A tryptophan sits on one strand of the target, a DUF6514 family protein from Gemmiger, among aliphatic side chains bordered by arginines and lysines. An 82-residue minibinder meets this surface with its second and third helices and the loop between them. Every structure and outcome here reflects how a predictive model sees the interface, and none comes from an experiment.

Target sequence: MSIFSCTYRITIQKKQVKIVYIYRAVRQELSTPETGPYATFGILALRLEAGQWQKVCLIADVSTSRSFAADLADRCTAGQLDPRQLNDVIEDALAF

Starting binder: MSILEKILSVVVFESEEAREDFKEIIKALLGAKKYLLLEDDSPEEYEALKDMIFEILIKNMDDEKRQEKAREGYKIYKAYKS

Predicted complex (target, then binder):
């Protein structure tokens, strides 16, 4: 095998792996002692890494308003929020 | 002929790297339905989601010309599915 062939292959290969997050509002049927059963919307976090999708986490009760949860999820996606910050972002969105 | 092969026969990418990057984006979108499509999604909501994912993925391309070519290919992808 020639030295030129080995060197040439090494110099043309360089690539970085990227991670992408997607956030989706999801319908949830929950229950508490105070309310009994009720419908709400949570936020599901998904990750694309190395060509593969994975579910990362679910915040089960964000809002009974579908539009609120969906808009918040879309903002998280647009900003490429790190899932470790999701609870804080939701708490901030729920504050007046 | 697969949708990916059809796109690659029509759109000329500036390099093999750009071509491979586009292929990876389309493969991610083709694989997304299993994980991202929710029971309550309308067809319109899922199409908007795919558009959003595509735009996020092409932001990783560091060349506006590469992004423009990727958008050209994505238009063909959308037309094939609709």
């Amino acid at each position: 095998m020639s030295i030129f062939s080995c060197t040439y292959r090494i110099t043309i290969q360089k690539k970085q792996v990227k991670i992408v997050y997607i956030y989706r509002a999801v319908r949830q049927e929950l229950s508490t002692p105070e309310t009994g059963p009720y419908a709400t919307f949570g936020i599901l976090a998904l990750r694309l890494e190395a060509g593969q999708w994975q579910k990362v986490c679910l915040i089960a009760d964000v809002s009974t308003s579908r539009s609120f949860a969906a808009d918040l999820a879309d903002r998280c996606t647009a900003g490429q929020l790190d899932p470790r910050q999701l609870n804080d972002v939701i708490e901030d969105a729920l504050a007046f | 002929m697969s949708i990916l092969e059809k796109i690659l026969s029509v759109v000329v990418f500036e390099s093999e790297e750009a071509r491979e990057d586009f292929k990876e984006i389309i493969k991610a979108l083709l694989g997304a339905k299993k994980y991202l499509l929710l029971e309550d999604d309308s067809p319109e909501e899922y199409e908007a989601l795919k558009d959003m994912i595509f735009e996020i993925l092409i932001k990783n391309m560091d060349d506006e010309k590469r992004q423009e070519k990727a958008r050209e290919g994505y238009k063909i992808y959308k037309a094939y599915k609709s």

Each mutant makes substitutions in the baseline, the best binder so far, and is compared with it.

## A28G

Binder A28, in helix 2, rests against target L48 and makes a backbone hydrogen bond to target W53. What happens when A28G removes its methyl group?

The mutant ranks about level with the baseline, which stays. Glycine gives up the L48 contact but keeps the hydrogen bond, so the methyl seems to contribute little.

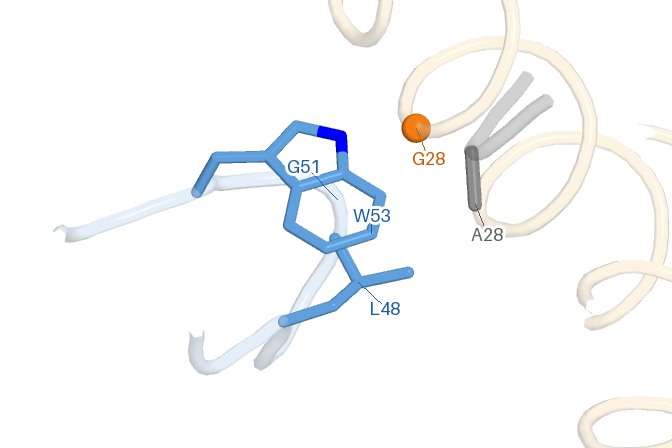
A28G near target L48, G51 and W53, with the old side chain gray, the new one orange and target residues blue. These views use one predicted model apiece and draw its polar contacts as dashes; a bond that most other predictions lack is treated as absent in the text.

## Y35W+L36W

In helix 2, Y35 touches target W53, while L36 touches target L46 and W53 and makes a backbone hydrogen bond to target R24. How does Y35W+L36W fare?

It ranks lower. Both new tryptophans contact target L46 and W53, with W35 also bonding to the W53 backbone and W36 reaching target I22. The bond to R24 disappears, perhaps because the added bulk displaces the end of the helix.

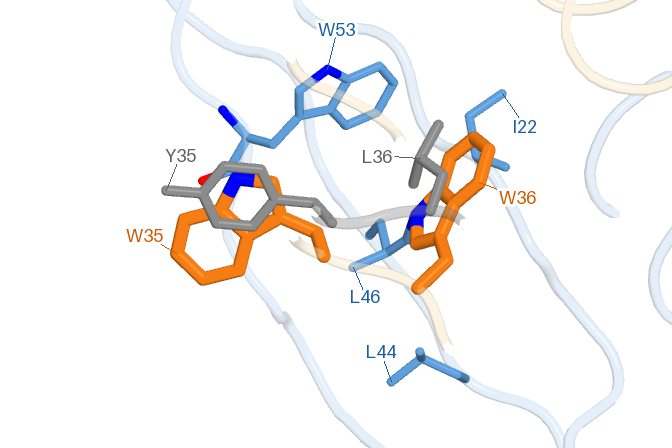
Y35W+L36W with target I22, L44, L46 and W53.

## L36V

What if L36V alone shortens the leucine lying against target L46 and W53?

This substitution is computed to be favorable, and the mutant becomes the baseline. Valine keeps those contacts and the backbone bond to target R24, and now packs against R24 as well. A compact side chain probably lets the helix end settle closer.

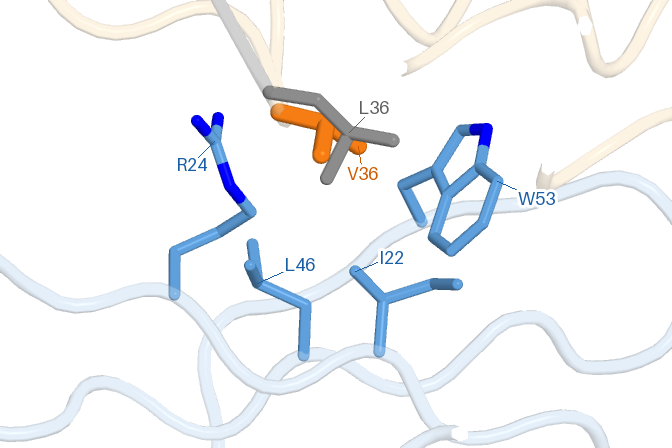
L36V with target I22, R24, L46 and W53.

## A28M+I56Y

Binder A28 lies against target L48, and I56, in helix 3, against target V20. What comes of enlarging both with A28M+I56Y?

The mutant is far less likely to bind, by the model. M28 keeps alanine's contacts and adds target G51, but Y56 only grazes target V20, T77, A78 and Q80, and binder V36 stops packing against target R24. Either larger residue could be holding the surfaces apart.

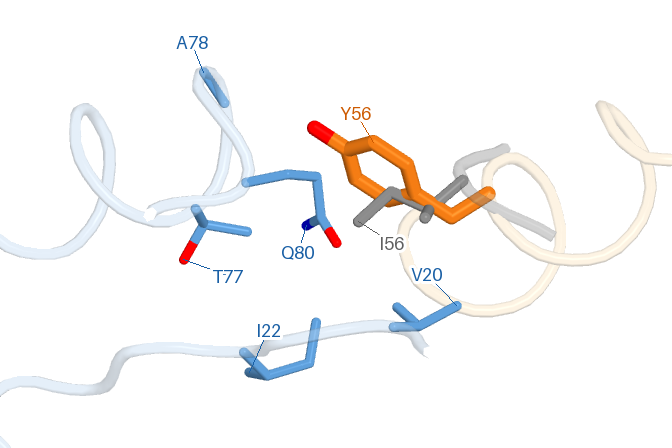
I56Y with target V20, I22, T77, A78 and Q80.

## A28V

Suppose A28V changes only the alanine that touches target L48 and bonds through its backbone to target W53. What does a branch do here?

It proves strongly unfavorable in the computation. Valine touches L48 and W53, but the hydrogen bond is gone, as is the packing of binder V36 against target R24. The branch likely prevents the close approach that the bond requires.

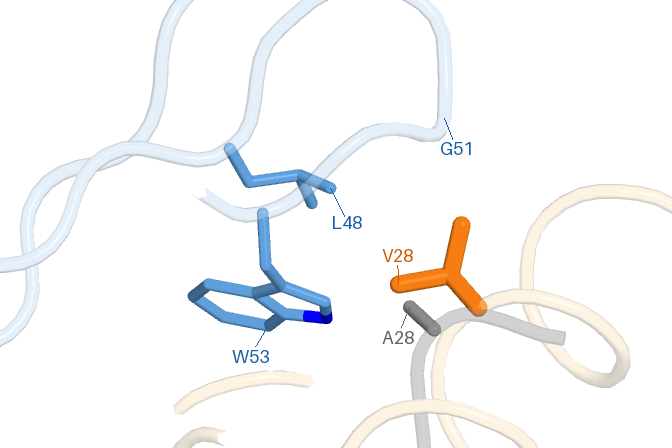
A28V with target L48, G51 and W53.

## G31V+I53V

Binder G31, in helix 2, brushes target W53, while binder I53, in helix 3, fits against target I22 and W53. Where does G31V+I53V rank?

It ranks far lower. Both valines keep the old partners, and binder L57 gains target V20, while V36 loses its packing with target R24. These small shifts do not readily explain so large a drop.

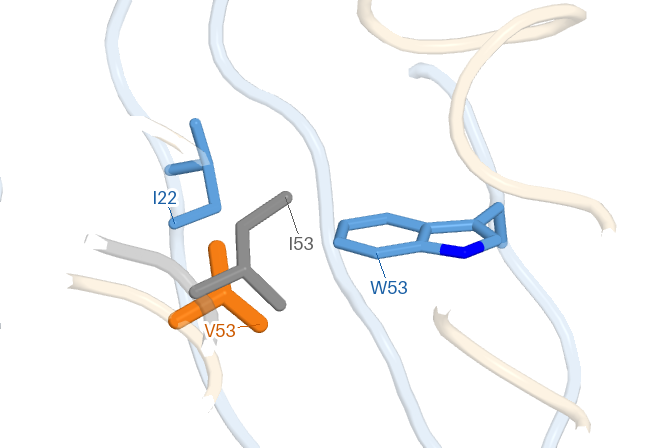
Binder I53V with target I22 and W53.

## M52R+N60Q

Along helix 3, M52 contacts target I22 and T77, and N60 contacts target K18. What does M52R+N60Q do?

The pair ranks higher and is carried into the baseline. R52 keeps T77 and forms a salt bridge with target D74, plus a hydrogen bond to its backbone. Q60 keeps K18 and bonds to the backbone of target I19. Binder I56 and L57 gain target Q80 and V20 respectively, though L49 leaves target R24. The new polar links plausibly explain the gain, but the credit cannot be divided.

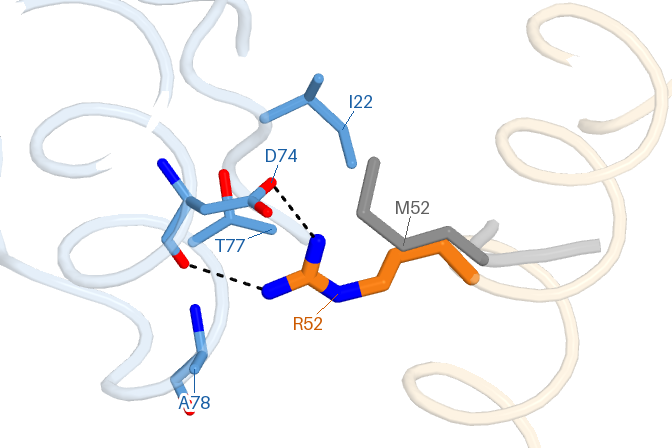
M52R with target I22, D74, T77 and A78.

## Q60R

Binder Q60 now lies along target K18 and bonds to the target I19 backbone. How does Q60R compare?

By the model, this mutant is less likely to bind. Arginine keeps the I19 bond and adds one to target Q80, but it leaves K18, and binder I56 loses Q80. A positive charge may be a poorer neighbor for the lysine than a neutral amide.

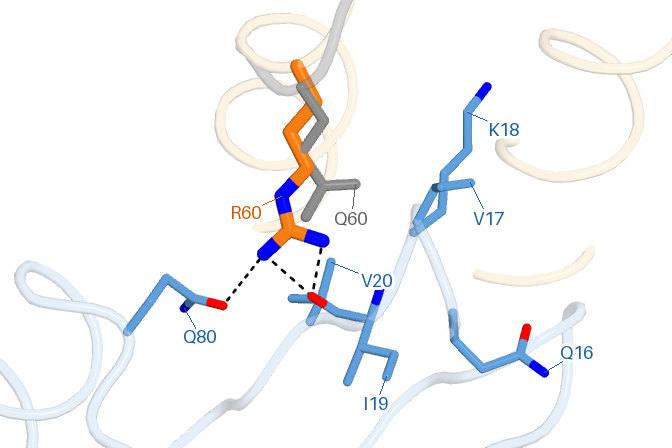
Q60R with target K18, I19, V20 and Q80.

## A28R+I56M

A28 sits against target L48 and bonds to target W53, and I56 touches target V20 and Q80. What follows from A28R+I56M?

The combination is computed to be highly unfavorable, and the binder cannot be placed reliably. Crowding at position 28 would agree with the valine result, although methionine may contribute too.

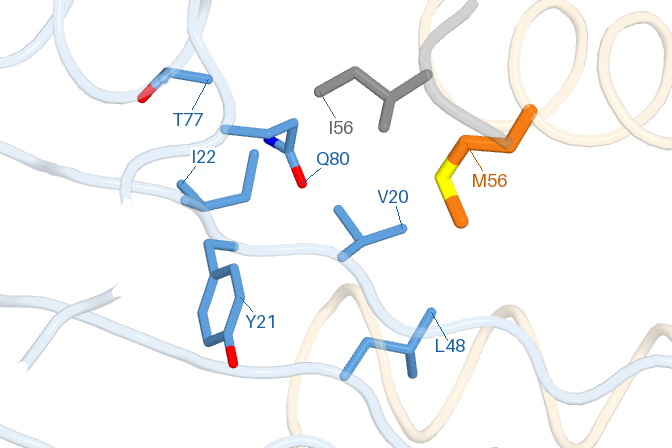
I56M, laid onto the earlier design's pose, with target V20, I22, T77 and Q80.

## L38D+I53L

Loop residue L38 covers target R24 and V26, and binder I53 meets target I22 and W53. How does the site respond to L38D+I53L?

The mutant ranks much lower. D38 hardly reaches R24 and loses V26, while L53 keeps isoleucine's partners. Binder L49 gains target I22, and L57 loses target V20. Lost nonpolar cover in the loop is a plausible cause, and an acid placed near an arginine need not form a salt bridge.

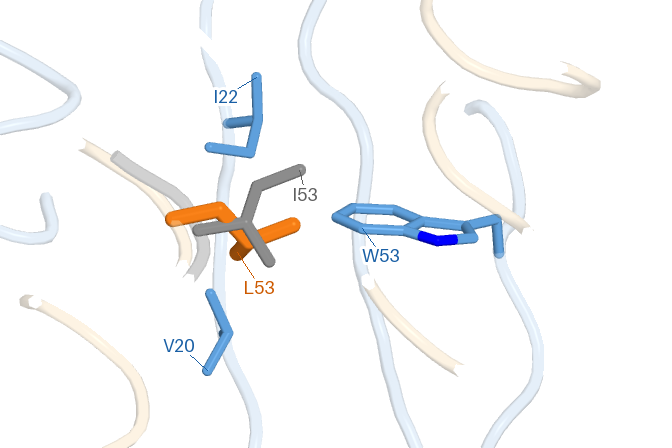
Binder I53L with target V20, I22 and W53.

## L38S+Q60E

Take L38 again, on target R24 and V26, together with Q60, on target K18 and I19. What should we expect of L38S+Q60E?

Binding becomes much less likely, by the model, and no dependable arrangement emerges. Serine may be too small and polar to replace leucine, but its effect cannot be separated from glutamate's.

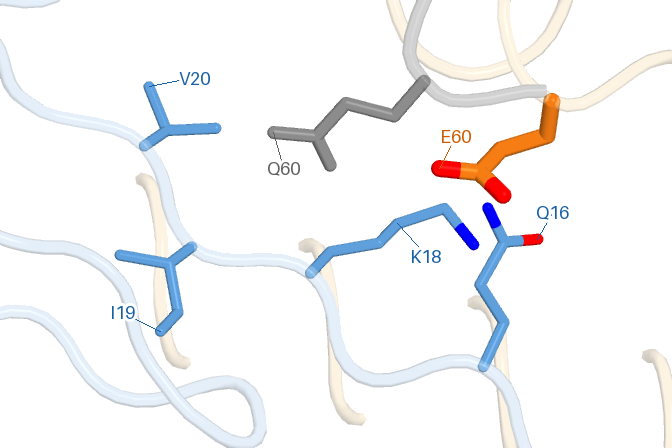
Q60E, laid onto the earlier design's pose, with target Q16, K18, I19 and V20.

## A28G+L57A

A28 touches target L48, and L57, in helix 3, touches target K18, V20 and L48. What happens when A28G+L57A trims both?

The result is computed to be favorable, and both substitutions join the baseline. G28 keeps the backbone bond to target W53, while A57 just skims V20. Binder E24 gains target A50, D40 gains a salt bridge to target R66, and L49 regains target R24, though V36 loses target L46. Less bulk may let the binder reseat itself. A28G alone was neutral in an earlier baseline, which hints at a role for L57A or the pairing.

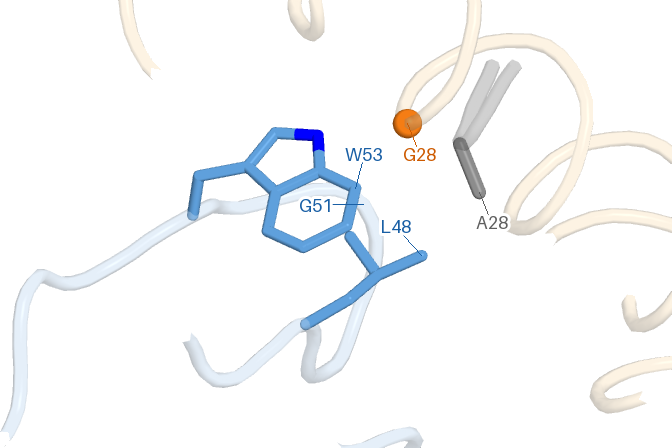
A28G with target L48, G51 and W53.

## D41E+R52M

Loop residue D41 forms a salt bridge with target R24, and R52 forms one with target D74. Where does D41E+R52M land?

It ranks far below the baseline. E41 finds no lasting partner, and M52 keeps only target T77. The binder shifts, taking L38 off target V26 and L49 off target R24. The lost bridges probably helped hold it in register.

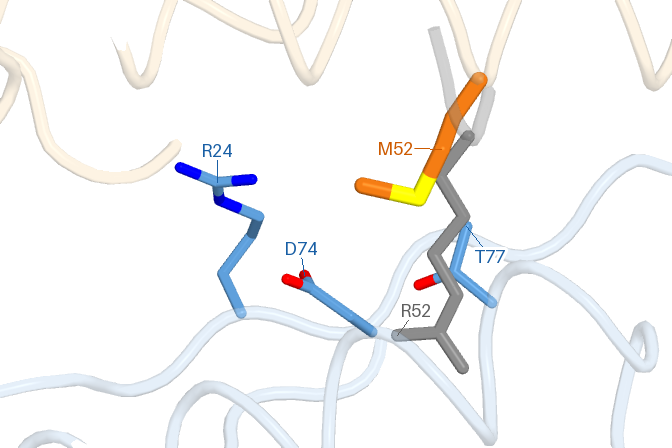
R52M with target R24, D74 and T77, the old binder laid onto the new pose.

## E24T+L49F

Binder E24, in helix 2, pairs with target K15 and touches target A50, while L49, in helix 3, leans on target R24. What is the effect of E24T+L49F?

The model finds the mutant far less likely to bind. T24 hydrogen-bonds to K15 and F49 stays on R24, but the binder moves. Its D21 trades a salt bridge with target K18 for contacts with target Q16 and V17, V36 loses target W53, and D40 loses target R66. Either substitution might drive the shift.

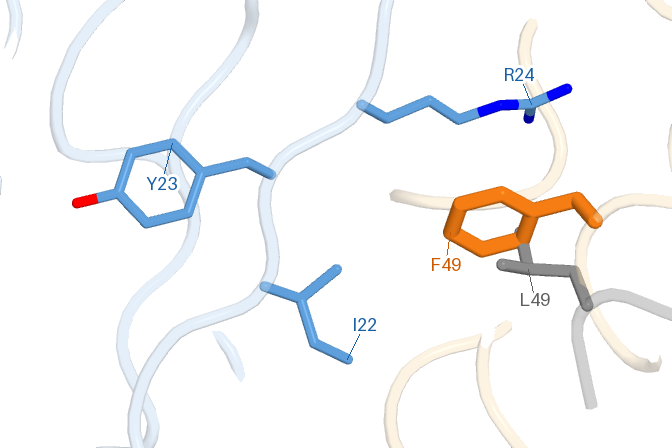
L49F with target I22, Y23 and R24.

## L37K+L49F

Loop residue L37 has no persistent target partner, whereas L49 has target R24. How about L37K+L49F?

This pair is computed to be very unfavorable. K37 remains unengaged, and F49 touches target I22 as well as R24, so the contacts leave the drop unexplained. Phenylalanine recurs from the previous mutant and may be too bulky, but it is not tested alone.

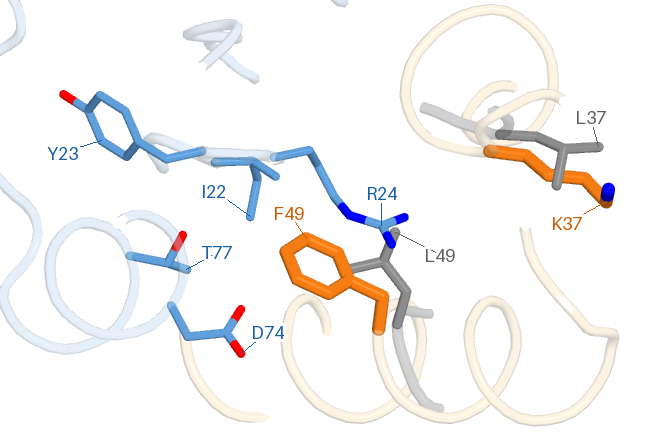
L37K+L49F with target I22, Y23, R24, D74 and T77.

## E24S+I56Q

Binder E24 engages target K15 and A50, and I56 engages target V20 and Q80. What does E24S+I56Q bring?

The mutant ranks much lower, with its placement on the target uncertain. Serine removes a charge beside the lysine, and glutamine puts an amide beside the nonpolar valine. Either could be costly.

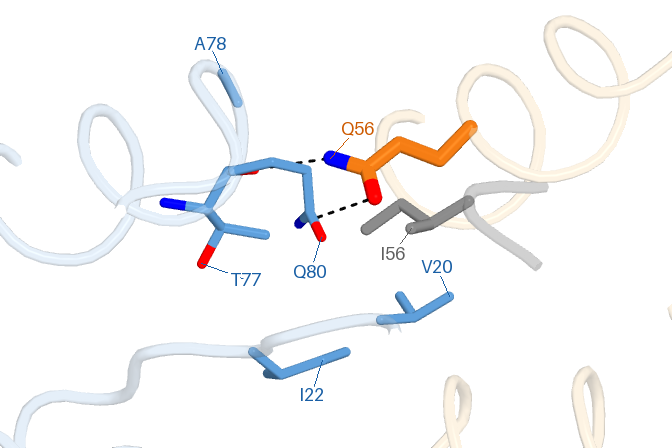
I56Q with target V20, I22, T77, A78 and Q80.

## D21E+A32G

In helix 2, D21 forms a salt bridge with target K18, and A32 rests on target W53. Does D21E+A32G change the picture?

It does: the mutant is far less likely to bind, by the model, and has no trustworthy pose. Glycine may weaken both the helix and its contact with the ring, while the longer acid may alter the bridge geometry.

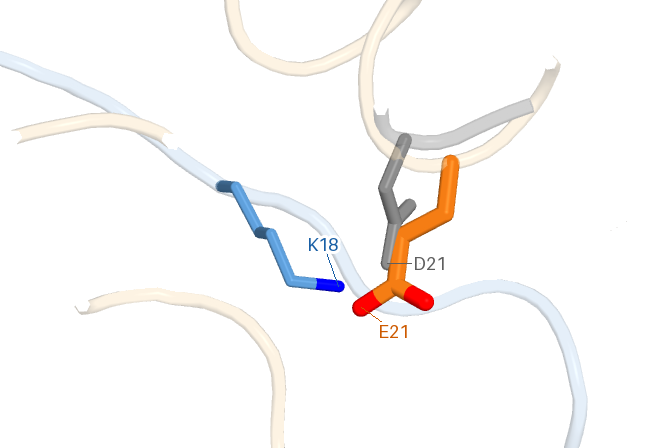
D21E, laid onto the earlier design's pose, with target K18.

## A32G+I56L

Consider A32, on target W53, alongside I56, on target V20 and Q80. How is A32G+I56L judged?

It is computed to be strongly unfavorable, and the binder's position is again unresolved. The shared A32G is a reasonable suspect, although leucine's different branching could also matter.

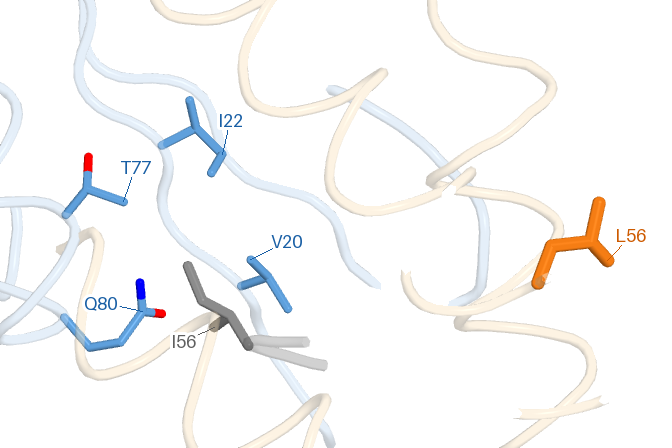
I56L, laid onto the earlier design's pose, with target V20, I22, T77 and Q80.

## L49S

Binder L49 lies along target R24. What if L49S offers that arginine a small hydroxyl side chain?

The mutant ranks far lower, and serine scarcely touches R24. Arginine has a nonpolar stem, which leucine probably covers while also supporting the binder's own packing.

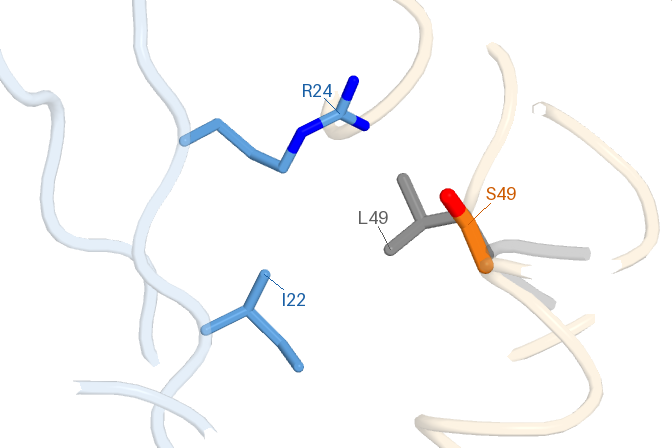
L49S with target I22 and R24.

## What the predictions favor

The best design carries A28G+L36V+M52R+L57A+N60Q. It ranks far higher than the start, and its interface is predicted with confidence.

Final binder: MSILEKILSVVVFESEEAREDFKEIIKGLLGAKKYVLLEDDSPEEYEALKDRIFEIAIKQMDDEKRQEKAREGYKIYKAYKS

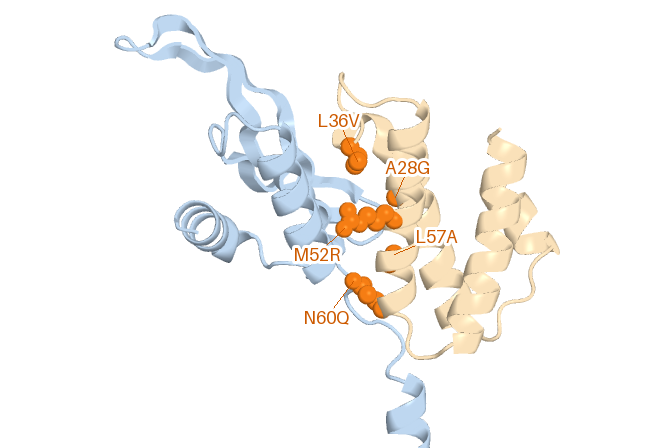
The final complex, with the target pale blue, the binder pale orange and side chains that differ from the start as orange spheres.

The predictions favor a close fit around target W53. That means glycine or alanine at binder position 28 to preserve the backbone hydrogen bond, a compact valine at 36, and A32, Y35 and I53 against the tryptophan. Medium-sized aliphatic residues cover the neighboring strand surface: L38 on target R24 and V26, L49 on target R24, and I56 on target V20. Alanine suffices at 57 alongside G28.

Around this center, the favored design matches polar groups. Binder D21 pairs with target K18, E24 with target K15, D40 with target R27 and R66, D41 with target R24, and R52 with target D74, while neutral Q60 bonds to the target I19 backbone.

The clearest things to avoid, each seen as a single substitution, are a branched valine at 28, serine at 49 and arginine at 60. Paired substitutions argue more tentatively against glycine at 32, tryptophans at 35 and 36, short polar residues at 38, phenylalanine at 49, and replacing the isoleucine at 53 or 56.